# Nanobody substitutions against the laf1 SWIRM domain

The target is the SWIRM domain of the Schizosaccharomyces pombe protein laf1.

Target sequence: LRSEWKGPPLDLSNDENRHLLHPAELQLAATLRLPCLVYLDNKRRIFAEWHNRRTQGLSFRKTDAQRASRVDVNKASRLWKAFHDEGFFDD

Starting nanobody, numbered sequentially like the target: EVQLVESGGGLVQPGRSLTLSCAASGFTSSILSMGWYRQAPGKQRELVAAIFRELTMYADSVKGRFTISRDNAKNSIYLQMNSLRPEDTALYYCAAVVKGTKLLAYWGQGTQVTVSS

Computed backbone of the complex, before any changes:
Amino acid sequence: LRSEWKGPPLDLSNDENRHLLHPAELQLAATLRLPCLVYLDNKRRIFAEWHNRRTQGLSFRKTDAQRASRVDVNKASRLWKAFHDEGFFDD
Amino acid sequence: EVQLVESGGGLVQPGRSLTLSCAASGFTSSILSMGWYRQAPGKQRELVAAIFRELTMYADSVKGRFTISRDNAKNSIYLQMNSLRPEDTALYYCAAVVKGTKLLAYWGQGTQVTVSS
């Protein structure tokens, strides 16, 4: 299952929504083989779940991001980790 | 003193529009995110829309009908609610997530939106 990530990145140079992603996000989307709109939809779903859990006083874990996402579990985990490592879910 | 003040609620007919406003004041720490929640009688409070930096987020039930926006100069967020339905009837709250207040948010008092024919 993870082998799909070890192939060449998706070529997003002609994606009509590429301007909506920061360059680092475009690289992440390409690596995960996600079209730009799919990347953005799932980013929004993950952050909405984070917001909802934070305001309820609940922790936000990788499994929460997986359940909120509409992509496979492995891609959802990679999105969560990228956002987590940038400190977006820090207190 | 920290305050979130909502305004713009009211009684409207189905299919009409309303704009809610929330002005934040008194915050000395960075506001990480602001958002709109709603609670209908007998239901749990649910996220409607939120904004984090440049990212906007929506509940599936309002996507395409509601738009959240921000005016940083006024420290305010807005919720444009179009094509309102009776099931959108609720008390709408503004919430702010502030840096250094792990697991807690600040809440406004709420503004009532009633959609009735």

All structures and binding effects here are computed rather than measured, so they may be mistaken.

## S33N

What happens when asparagine replaces the nanobody's serine 33, in CDR1?

S33N is predicted to weaken binding severely. The serine rests against target W50 and hydrogen-bonds to H51, whereas the variant cannot be placed reliably on the target. Asparagine can also form hydrogen bonds, but is probably too large here. The starting design remains the template, the best design so far, on which each step builds.

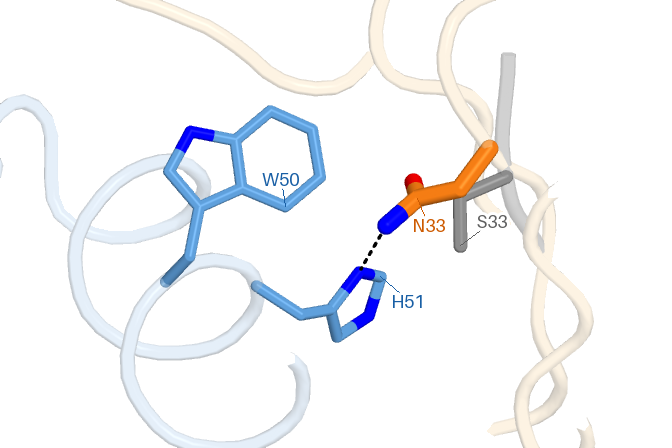
S33N is shown with the old side chain in gray, the new one in orange, and target W50 and H51 in blue. Throughout, dashed lines are the polar contacts of just the one model drawn; some don't hold up in repeat predictions, and the text doesn't count them.

## M57I

How does isoleucine compare with methionine in CDR2?

M57I is expected to hurt. Methionine lies against target R44, F47 and A48, while isoleucine misses R44. The hydrogen bond from the binder's T56 backbone to R44 also goes, as does the salt bridge from binder K63 to target D41. A shorter, branched side chain seems to lack the necessary reach, and the template keeps methionine.

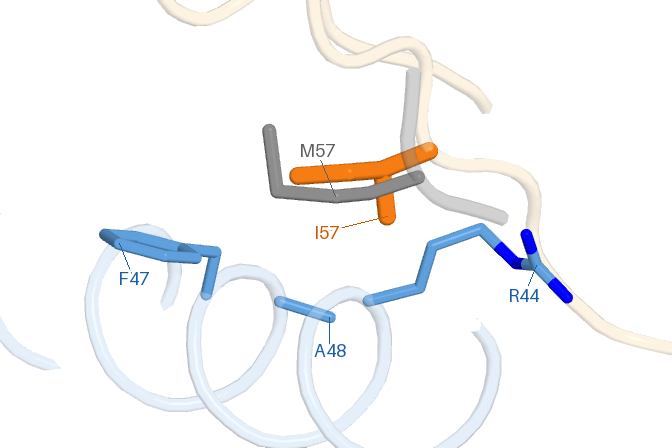
M57I is shown beside target R44, F47 and A48.

## R53P

What does proline do at CDR2 position 53?

R53P is predicted to impair binding. Arginine leans on target F88, but proline makes no lasting contact, and the binder's neighboring F52 loses F88 too. Despite new contacts elsewhere, proline's constrained backbone may reshape the loop unfavorably. Arginine stays.

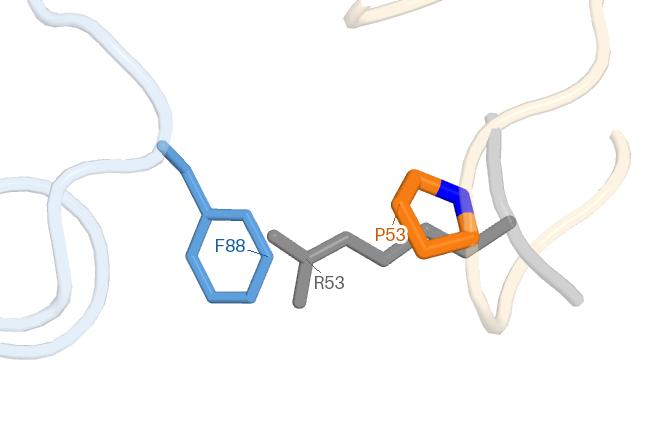
R53P appears with target F88.

## A50R

How does the design respond to arginine at CDR2 position 50?

A50R is predicted to be highly damaging and is dropped. Alanine's methyl group sits against target H51, and with arginine no dependable bound arrangement emerges. The likely cause is too little room for a long, charged side chain.

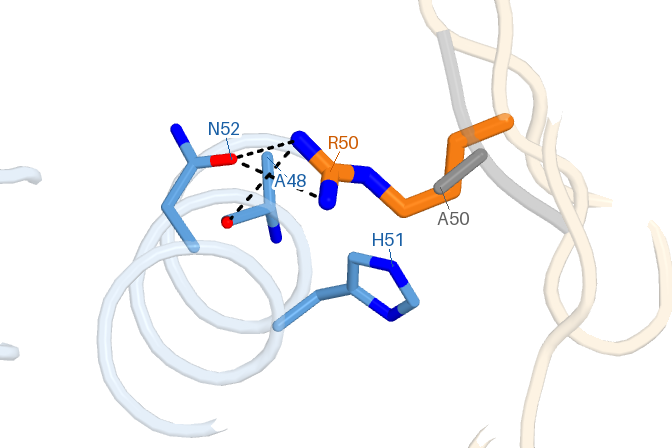
A50R is drawn with target A48, H51 and N52.

## G35N

What if glycine 35 in CDR1 becomes asparagine?

G35N is expected to hurt badly. Glycine only grazes target H51, yet the variant has no credible docked position. Even a modest polar side chain may crowd this spot, and the template retains glycine.

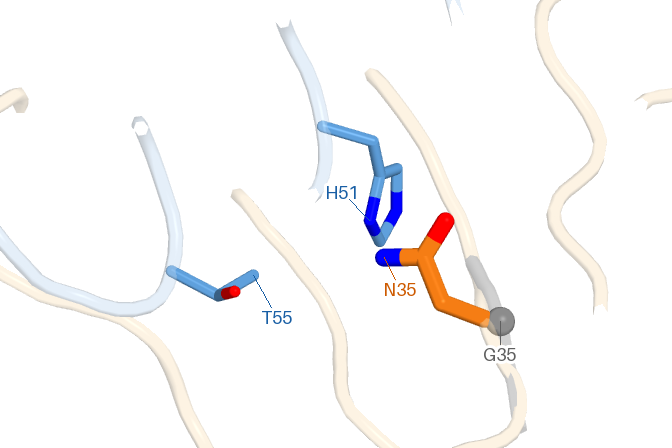
G35N is overlaid on the earlier design's pose, near target H51 and T55.

## V98A

What comes of trimming CDR3 valine 98 to alanine?

V98A is predicted to be tolerated, with little change either way. The backbone hydrogen bond to target R54 fades to a glancing contact, and binder L55 loses touch with target R44. The contacts do not explain why these losses cost so little. The template keeps valine.

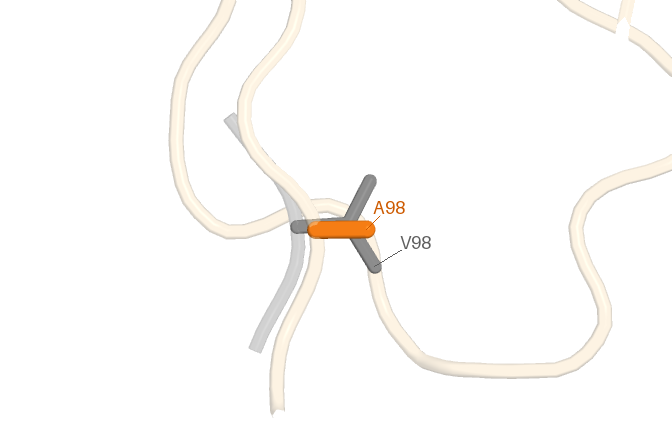
V98A is shown with no target residue close enough to draw.

## K102R

How does arginine compare with lysine at CDR3 position 102?

K102R leaves predicted binding about the same. Lysine lies against target D91, whereas arginine uses its backbone to hydrogen-bond to R54. Binder L55, T56 and M57 meanwhile lose their contacts with target R44. The charge is conserved, and the gain and losses may offset each other. Lysine stays.

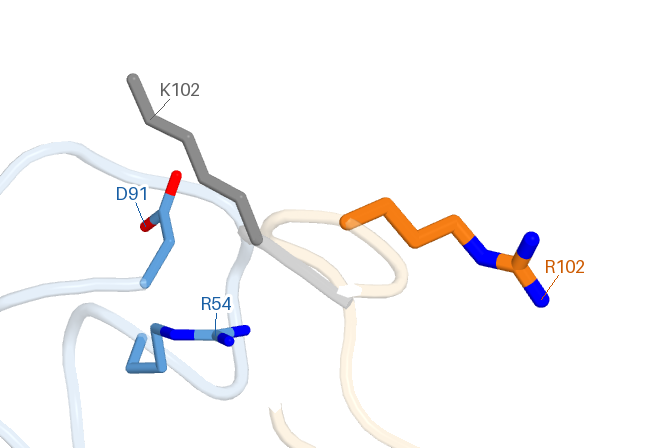
K102R appears beside target R54 and D91.

## G100Y

What if glycine 100 in CDR3 becomes tyrosine?

G100Y is predicted to strengthen binding. Glycine hardly reaches target D91, while the tyrosine's backbone hydrogen-bonds to D90. Binder L32 also meets D90, and binder V97 reaches target W50 and H51, although K63 loses its salt bridge. Since the new bond comes from the backbone, replacing a flexible glycine may work by steadying the loop. This variant becomes the template.

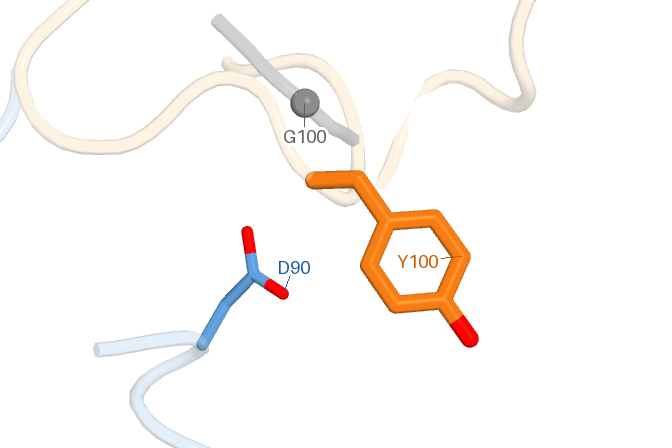
G100Y is drawn with target D90.

## L103Y

What does tyrosine do in place of CDR3 leucine 103?

L103Y is expected to help and is carried forward. Leucine touches target G57 and L58, while tyrosine keeps only G57. The adjacent binder K102 now rests on target R54 and forms a backbone hydrogen bond to it, though binder V97 loses target W50 and H51. The benefit may come from how the loop settles around R54.

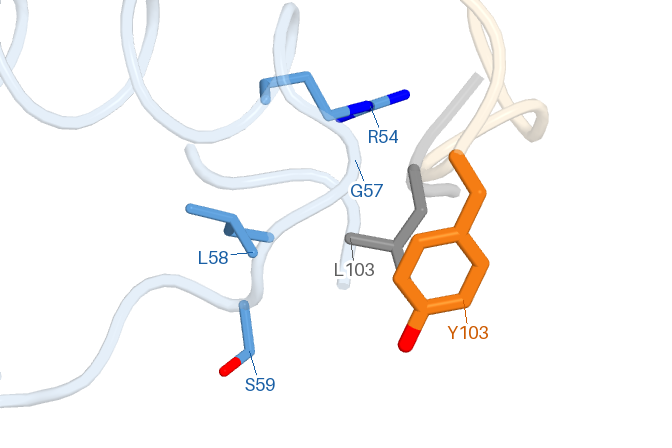
L103Y is shown among target R54, G57, L58 and S59.

## S33G

What happens when CDR1 serine 33 becomes glycine?

S33G is predicted to weaken binding. Glycine only brushes target H51, giving up serine's hydrogen bond to it and the contact with W50. Binder V97 gains contact with both, evidently without compensating. Together with S33N, this suggests that the site suits a small side chain bearing a hydroxyl. Serine remains.

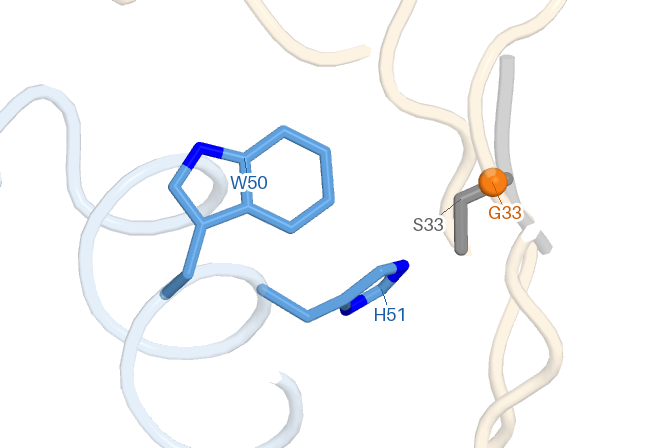
S33G appears with target W50 and H51.

## V97Q

How does glutamine fare at CDR3 position 97?

V97Q is predicted to impair binding greatly. Valine sits against target R54, but the variant yields no trustworthy model of the complex. A plausible reason is that the polar amide would be buried without suitable hydrogen-bond partners. The template is unchanged.

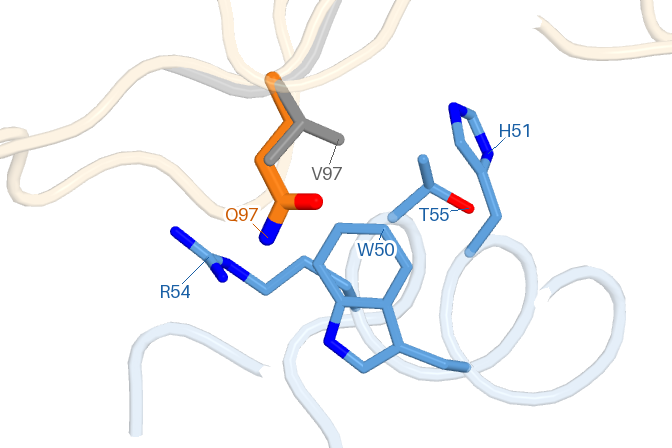
V97Q is laid onto the earlier design's pose, beside target W50, H51, R54 and T55.

## G35Y

What about tyrosine at CDR1 position 35?

G35Y is predicted to be very damaging. Glycine's faint contact with target H51 gives way to a complex that cannot be modelled with confidence. Both an amide and an aromatic ring fare badly here, which points to a lack of space. Glycine stays.

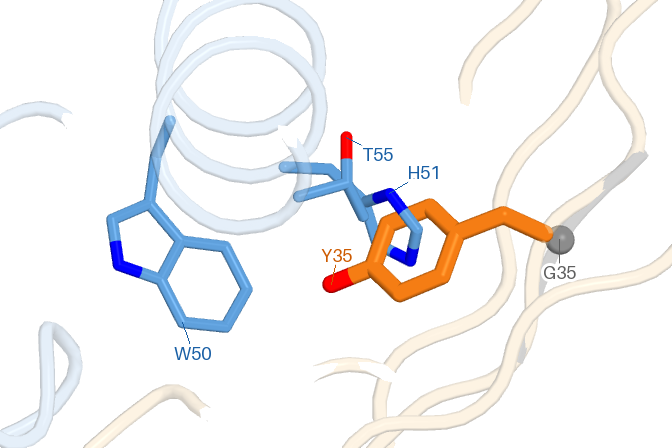
G35Y is overlaid on the earlier design's pose, with target W50, H51 and T55.

## L32Y

How does tyrosine compare with leucine at CDR1 position 32?

L32Y is predicted to be advantageous. Tyrosine keeps leucine's contacts with target W50 and D90, and also lies against F88 and hydrogen-bonds to its backbone. A ring tipped with a hydroxyl seems well matched to this partly aromatic, partly polar patch. Elsewhere, binder K99 meets D90 and binder T101 hydrogen-bonds to target R54. The substitution joins the template.

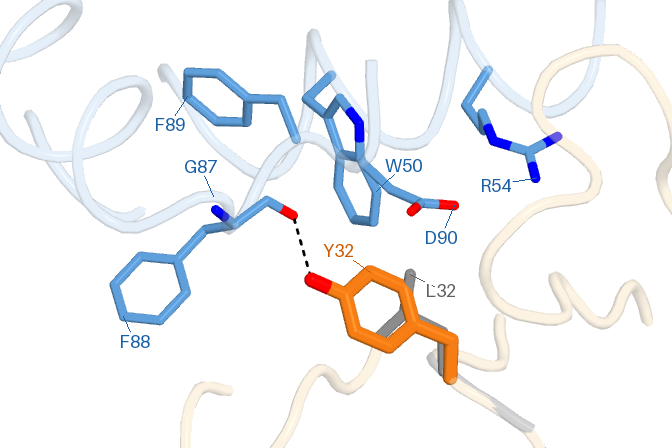
L32Y is shown with target W50, R54 and G87 through D90.

## V97L

How does leucine fare at CDR3 position 97?

V97L is predicted to be tolerated, with no clear gain. Leucine extends valine's contact with target R54 to W50, H51 and T55, but binder T101 and L104 lose hydrogen bonds to R54, perhaps cancelling the benefit. The contrast with glutamine suggests that hydrophobic character matters more here than exact size. The template keeps valine.

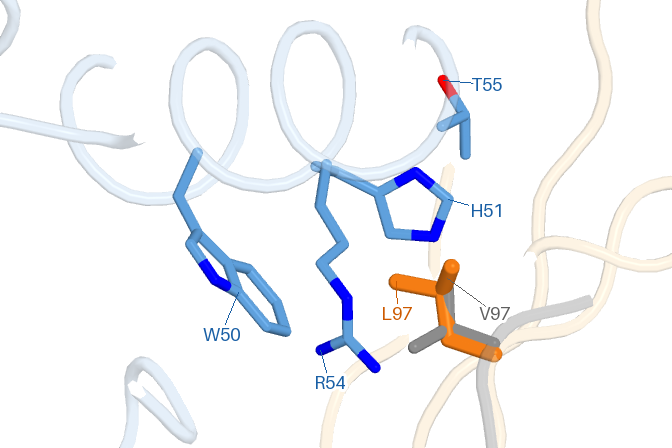
V97L is drawn beside target W50, H51, R54 and T55.

## L104Y

What does tyrosine do in place of CDR3 leucine 104?

L104Y is expected to hurt and is set aside. Leucine's backbone hydrogen-bonds to target R54, whereas tyrosine has no persistent contact with the target. Binder Y32 also loses target D90. The bulkier ring may shift the backbone out of bonding position.

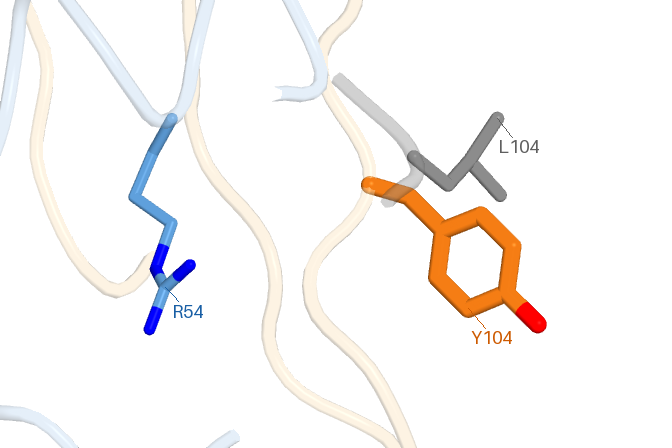
L104Y appears with target R54.

## L55D

What if leucine 55 in CDR2 becomes aspartate?

L55D is predicted to weaken binding. Aspartate keeps leucine's contacts with target K43, R44 and F47 and adds salt bridges to K43 and R44, while binder Y32 loses target D90. The local contacts alone do not explain the result. Possibly the salt bridges cannot repay the cost of stripping water from a carboxylate beside F47, where leucine's hydrocarbon fits naturally. Leucine stays.

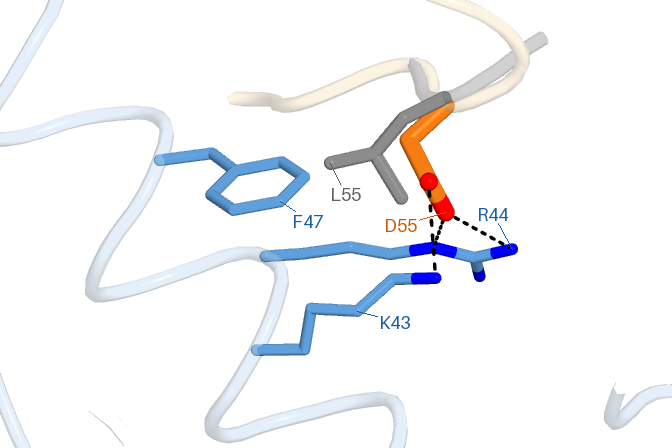
L55D is shown beside target K43, R44 and F47.

## L32Y+G100Y+L103Y

The best design overall carries L32Y+G100Y+L103Y, a combination predicted to improve binding greatly over the start.

Final sequence: EVQLVESGGGLVQPGRSLTLSCAASGFTSSIYSMGWYRQAPGKQRELVAAIFRELTMYADSVKGRFTISRDNAKNSIYLQMNSLRPEDTALYYCAAVVKYTKYLAYWGQGTQVTVSS

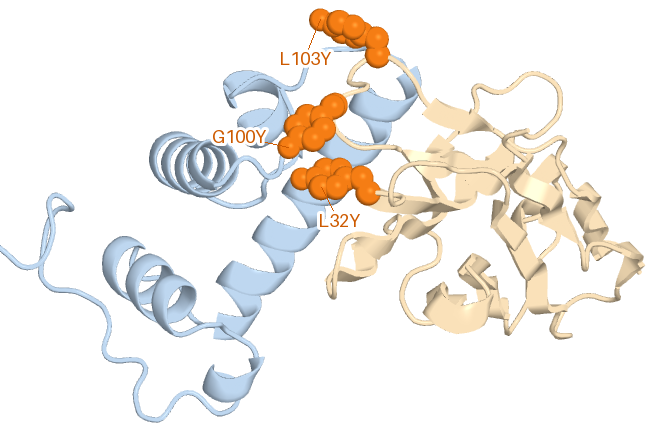
The whole final complex shows the target in pale blue and the binder in pale orange, with the L32Y+G100Y+L103Y side chains as orange spheres.

## What does this target want from a binder?

The predictions favor a close fit along the target's helical stretch from K43 to T55. Around target H51, they favor small binder residues: serine at 33, glycine at 35 and alanine at 50. Framework Y37 hydrogen-bonds to target H51 and T55, binder F52 meets the target's aromatic F47, W50 and F88, and binder D60 and K63 supply salt bridges, though none of these positions is varied here.

Hydrophobic side chains are favored at binder 55 and 57, where leucine and methionine cover target R44 and F47, and at 97, where valine or leucine serves. Tyrosine is favored at 32, reaching target F88, and at 100 and 103, in a CDR3 whose backbone hydrogen-bonds to target R54 and D90.

The predictions argue against crowding target H51, removing the serine side chain at binder 33, or placing proline at 53, isoleucine at 57, glutamine at 97 or tyrosine at 104. They also disfavor aspartate at 55, even with opposite charges close by.